A phenylalanine on a helix was the landmark of this site on human brain fatty acid-binding protein, set among small hydrophobic side chains, a glutamine and a few basic residues. The binder was an 86-residue minibinder.

Target sequence: VEAFCATWKLTNSQNFDEYMKALGVGFATRQVGNVTKPTVIISQEGDKVVIRTLSTFKNTEISFQLGEEFDETTADDRNCKSVVSLDGDKLVHIQKWDGKETNFVREIKDGKMVMTLTFGDVVAVRHYEKA

Starting binder: MRMDLELTEEEFRLLLGEIVADVRAQQARGEDAYIEVYEKDGARVYSLEFDDDDDPSLVAYYALGRKGDRFTIKARVEPREHRRHR

All structures and changes in binding here were computed, not measured. At the start, the binder's Phe50, Asp52 and Asp53 surrounded that landmark, target Phe27, and its Asp54 formed a salt bridge with target Arg30. The binder's first helix lay along target Gln31, Val35 and Thr56, while its first strand covered target Ala28, Thr29, Val32 and Phe57. Each variant was compared with the parent sequence, meaning the best design up to that point.

Mutating glutamate 11 to methionine and aspartate 53 to tyrosine probably impaired binding severely, according to the prediction. Binder Glu11 had rested against target Val35, Thr36 and Thr56 and hydrogen-bonded to the last, a role methionine fills poorly. The variant could not be placed reliably on the target, so its new contacts were unknown.

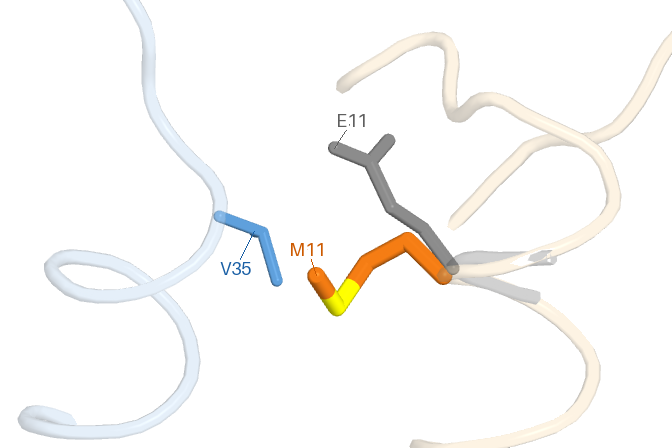
Glutamate 11 to methionine near target Val35, with the parent overlaid on the new pose, the old side chain gray, the new one orange and the target blue. Each close-up shows one of several predicted models, with close polar atoms joined by dashes; only those that persist from model to model count as bonds in the text.

Relative to the parent sequence, threonine 8 to aspartate with serine 57 to aspartate made the predicted interaction weaker. Both sat in binder loops, where Thr8 had only grazed target Thr56, and neither aspartate found a steady partner. Binder Met3 lost target Thr29 and binder Asp52 lost target Phe27, suggesting an indirect effect.

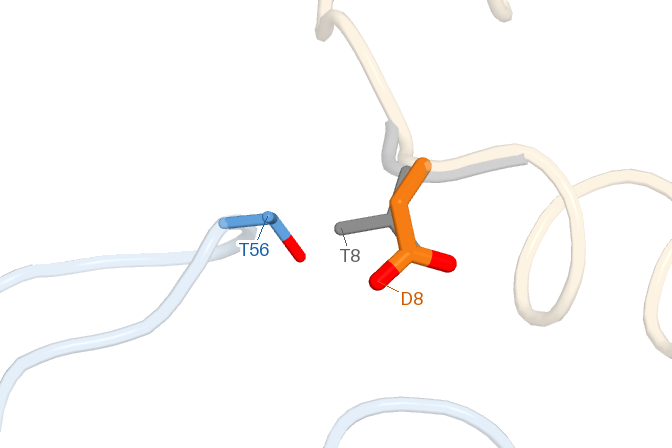
Threonine 8 to aspartate, shown with target Thr56.

Leucine 5 to histidine and aspartate 53 to isoleucine yielded a far looser binder in the prediction, with no dependable pose. Leu5, on the binder's first strand, had packed against target Phe57. A polar imidazole may have suited that hydrophobic contact badly, although the simultaneous mutation beside target Phe27 could also have contributed.

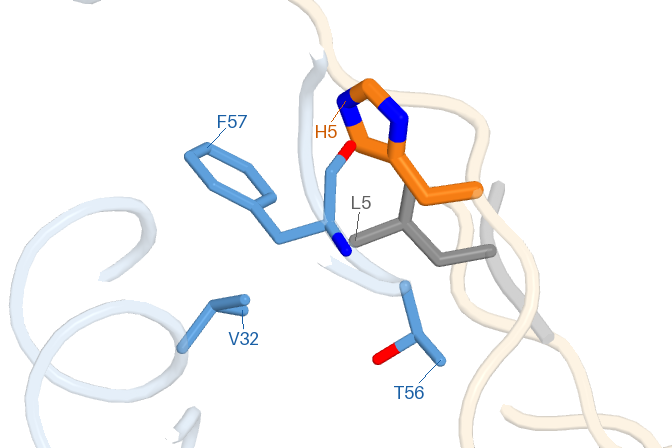
Leucine 5 to histidine, shown with target Val32, Thr56 and Phe57.

Changing arginine 29 to asparagine and serine 57 to aspartate hurt predicted binding. Neither binder position touched the target steadily, before or after. Elsewhere, gains such as a salt bridge from binder Asp53 to target Arg30 came with losses at binder Met1 and Asp52, so the contacts gave no clear explanation. Both variants carrying Asp57 fared worse, but it was never tested alone.

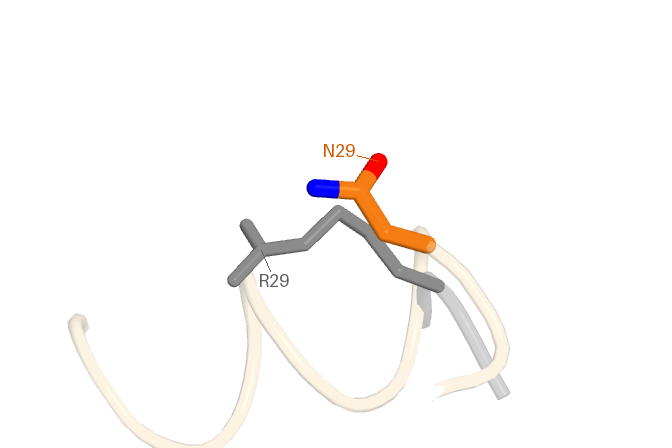
Arginine 29 to asparagine, with no target residue near enough to draw.

Between the parent sequence and a variant with leucine 5 to methionine, leucine 14 to isoleucine and aspartate 53 to tyrosine, the better predicted binder was the parent. The contacts did not show why. Binder Met5 kept target Phe57 and added Val32, while binder Ile14 and Tyr53 still met target Val35 and Phe27, respectively. Since Tyr53 allowed a defined pose here, the earlier loss of pose may have owed more to replacing Glu11.

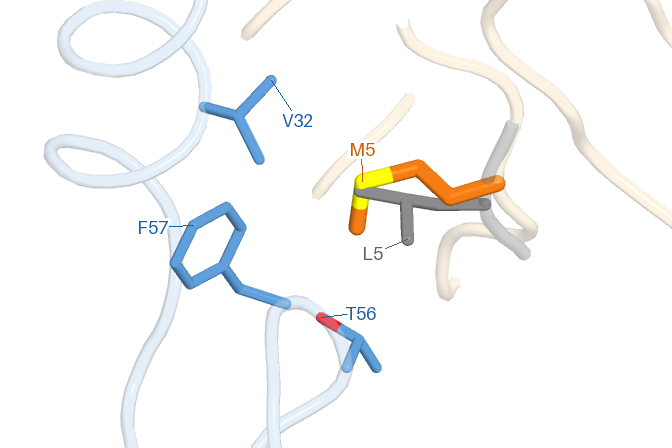
Leucine 5 to methionine, shown with target Val32, Thr56 and Phe57.

Aspartate 22 to valine with aspartate 53 to proline probably improved binding greatly, as modelled. On the binder's helix, Asp22 had hydrogen-bonded to target Gln31, whereas Val22 leaned on target Phe27. Pro53 kept the binder loop against the same ring, although Asp52 eased away. Binder Ile19 now met target Gln31, and binder Tyr62 hydrogen-bonded to the backbone of target Ala28. Exchanging two carboxylates for nonpolar side chains plausibly gave the aromatic ring better surroundings, and proline may have stiffened the loop. Both mutations were carried forward in the new parent sequence.

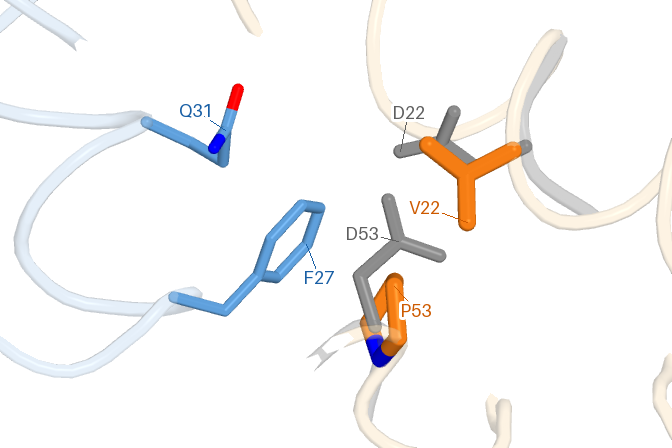
Aspartate 22 to valine and aspartate 53 to proline, shown with target Phe27 and Gln31.

Against this new parent, methionine 3 to serine and aspartate 54 to tyrosine made the computed interaction much weaker. Binder Met3 had covered target Thr29 and Val32, but the small serine merely brushed target Thr56. Binder Asp54 had paired with both Lys21 and Arg30 of the target. Tyrosine traded those salt bridges for a hydrogen bond to the backbone of target Lys21 and packing against that residue, Gly24, Val25 and Gly26. The binder also shifted, pulling its Leu5 off target Phe57 and its Glu11 off target Val35 and Thr36.

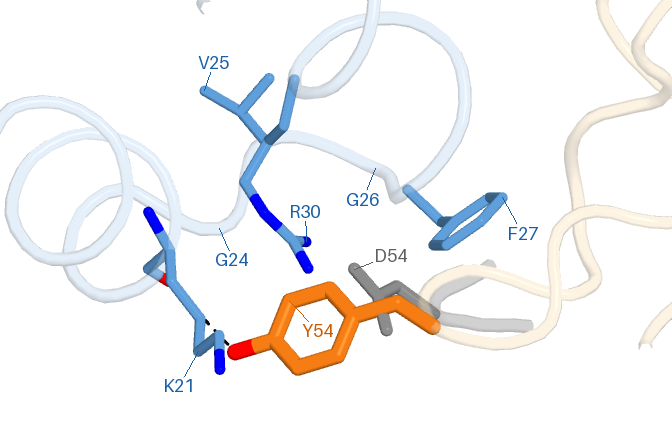
Aspartate 54 to tyrosine, with the parent overlaid on the new pose, beside target Lys21, Gly24 through Phe27, and Arg30.

Alanine 25 to arginine and arginine 44 to threonine yielded a binder predicted to be about equivalent to the parent sequence. These positions, on the binder's first helix and third strand, made no lasting target contact in either form. Neither mutation was kept.

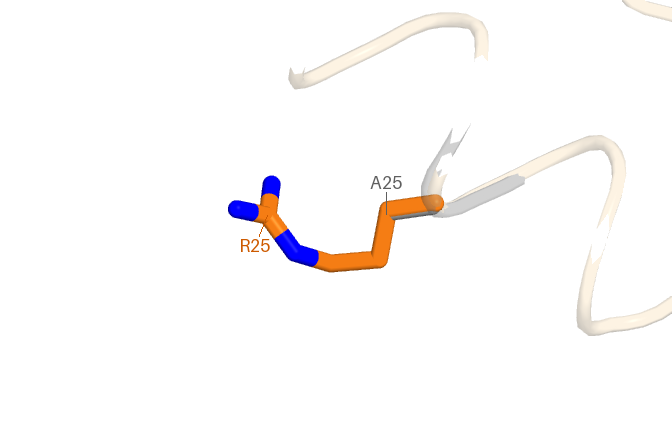
Alanine 25 to arginine, with no target residue within drawing range.

The combination of methionine 1 to serine and proline 53 to tryptophan hurt predicted binding badly. Binder Met1 had only skimmed target Ala28 and Thr29, and serine lost even that. Binder Trp53 still lay against target Phe27, so the contacts hardly explained so large a drop. The loop may have missed proline's rigidity or struggled with the bulky indole.

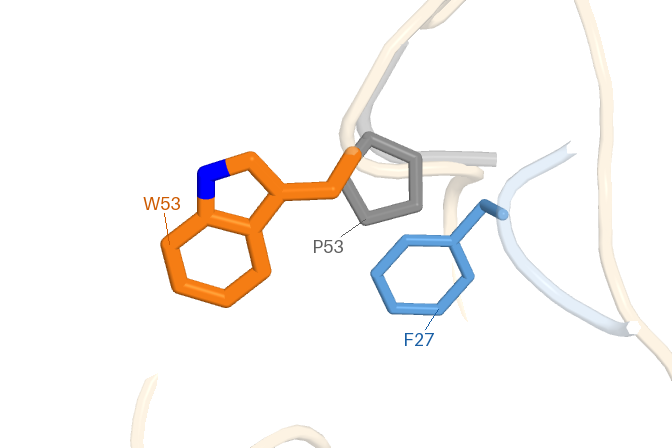
Proline 53 to tryptophan, shown with target Phe27.

Of the parent sequence and a variant carrying leucine 15 to valine, aspartate 54 to alanine and tyrosine 62 to aspartate, the parent was expected to bind far better. No reliable pose emerged. Binder Leu15 had spanned target Gln31, Val32 and Val35, binder Asp54 had supplied the salt bridges, and binder Tyr62 had held target Ala28. All three side chains were shortened together, so the blame could not be divided.

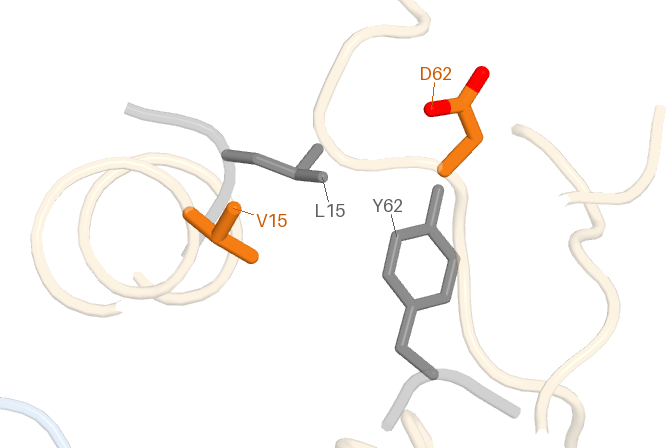
Leucine 15 to valine and tyrosine 62 to aspartate, with the parent overlaid on the new pose and no target residue close enough to draw.

Glutamate 11 to tyrosine, valine 22 to arginine and phenylalanine 50 to tyrosine probably impaired binding heavily, and the prediction again gave no trustworthy placement. The binder gave up the carboxylate that had bonded to target Thr56, while two of its nonpolar partners for target Phe27 acquired a charge and a hydroxyl. Any of these could have mattered.

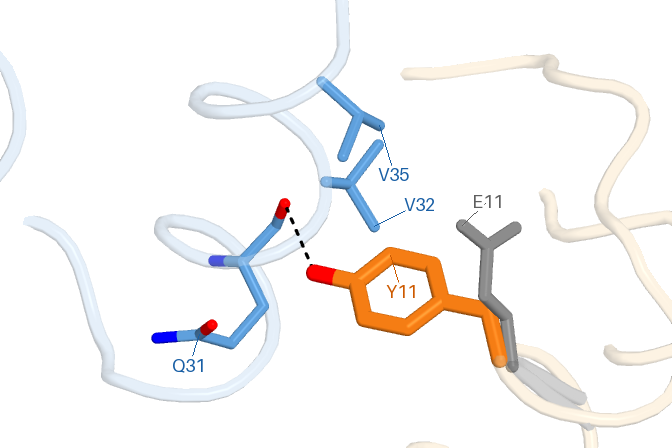
Glutamate 11 to tyrosine, with the parent overlaid on the new pose, beside target Gln31, Val32 and Val35.

Compared with the parent sequence, isoleucine 19 to alanine, proline 53 to leucine and glutamate 81 to arginine made the predicted interaction slightly stronger. Binder Ala19 scarcely reached target Gln31, and binder Tyr62 now packed against and hydrogen-bonded to that glutamine, perhaps using the vacated room. In exchange, Tyr62 lost its bond to target Ala28, and binder Leu15 lost target Val35. In the binder's loops, Leu53 stayed on target Phe27 and Arg81 had no steady partner. All three mutations passed into the parent sequence.

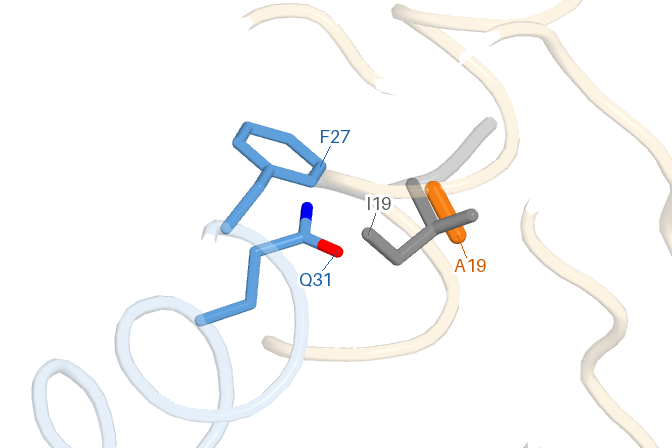
Isoleucine 19 to alanine, shown with target Phe27 and Gln31.

Applied to this binder, leucine 14 to threonine and histidine 82 to glycine left computed binding about the same. Binder Thr14 met target Val35 as leucine had, possibly through its methyl group, and loop position 82 had no stable target contact either way. The parent sequence was retained.

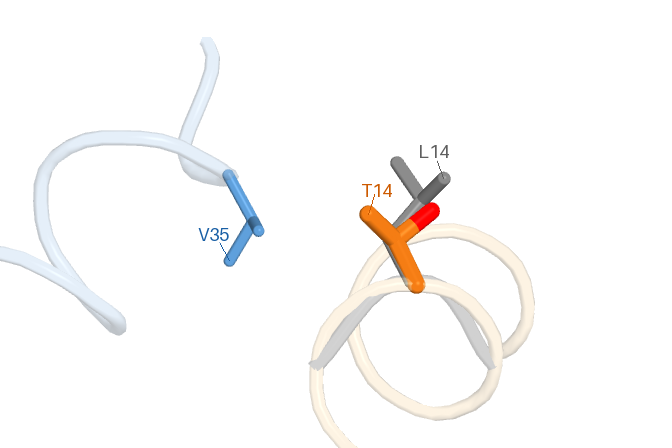
Leucine 14 to threonine, shown with target Val35.

Changing leucine 53 to proline and isoleucine 73 to phenylalanine helped predicted binding. On the binder's fifth strand, Ile73 had made no steady target contact, but the longer Phe73 reached target Val32. Binder Leu5 joined it there, and binder Met3 gained target Ala28 and Phe57. A fuller hydrophobic cluster was a plausible cause, though the restored proline, which kept the contact with target Phe27, may have shared the credit. Both mutations were carried forward.

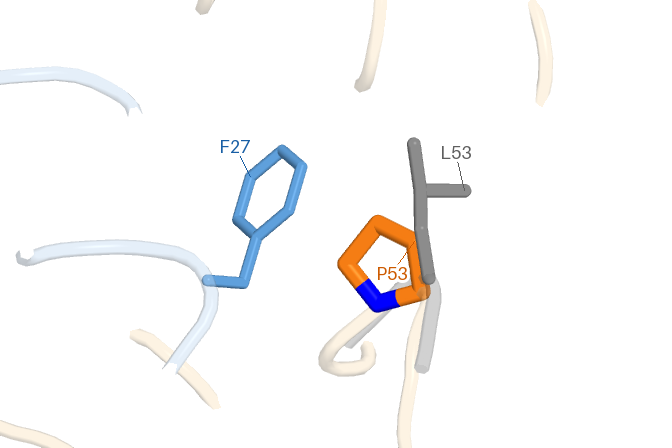
Leucine 53 to proline, shown with target Phe27.

Between that parent sequence and a variant with glutamate 6 to leucine and aspartate 52 to methionine, the prediction favored the parent. Binder position 6 only grazed target Thr56 with either side chain. Binder Met52 packed against target Phe27, which the aspartate had hardly reached, so the contacts did not account for the decline.

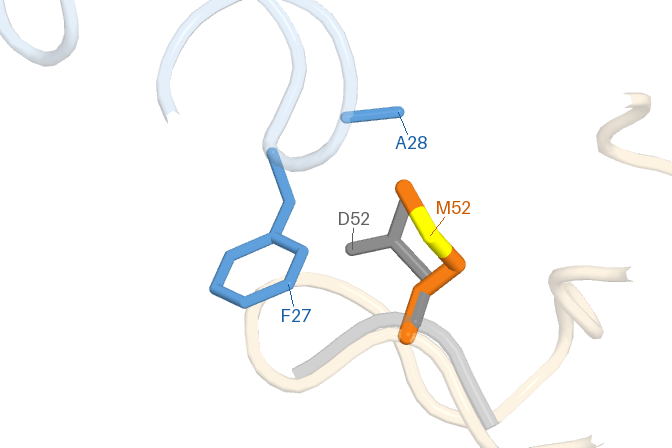
Aspartate 52 to methionine, shown with target Phe27 and Ala28.

The best design overall therefore carried isoleucine 19 to alanine, aspartate 22 to valine, aspartate 53 to proline, isoleucine 73 to phenylalanine and glutamate 81 to arginine. It had a confidently modelled interface and was predicted to bind far better than the start.

Final binder: MRMDLELTEEEFRLLLGEAVAVVRAQQARGEDAYIEVYEKDGARVYSLEFDDPDDPSLVAYYALGRKGDRFTFKARVEPRRHRRHR

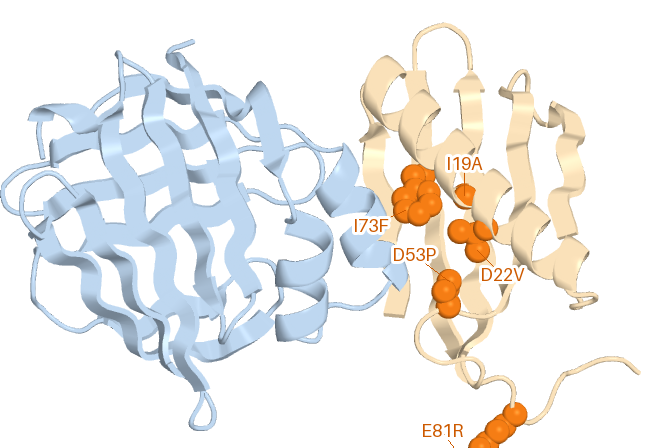
The final complex, with the target pale blue, the binder pale orange and the side chains that differ from the start as orange spheres.

Taken together, the predictions favored a nonpolar cradle for target Phe27, built from binder Val22, Phe50 and Pro53, and a second hydrophobic cluster in which binder Met3, Leu5 and Phe73 covered the patch formed by target Val32 and Phe57. They favored acidic anchors at the edges, with binder Asp54 facing target Lys21 and Arg30 and binder Glu11 bonded to target Thr56. In between, binder Leu15 and Tyr62 held target Gln31 beside a small residue at binder position 19, while position 14 accepted leucine or threonine against target Val35.

The predictions disfavored variants that removed either acidic anchor, put polar side chains at binder positions 3 or 5, or carried a large aromatic at 53 or aspartate at 57. Those mutations always came with others, so each warning remained an inference. Extra hydrophobic contact was also no guarantee, since several variants gained packing on target Phe27 and were still predicted to bind less well.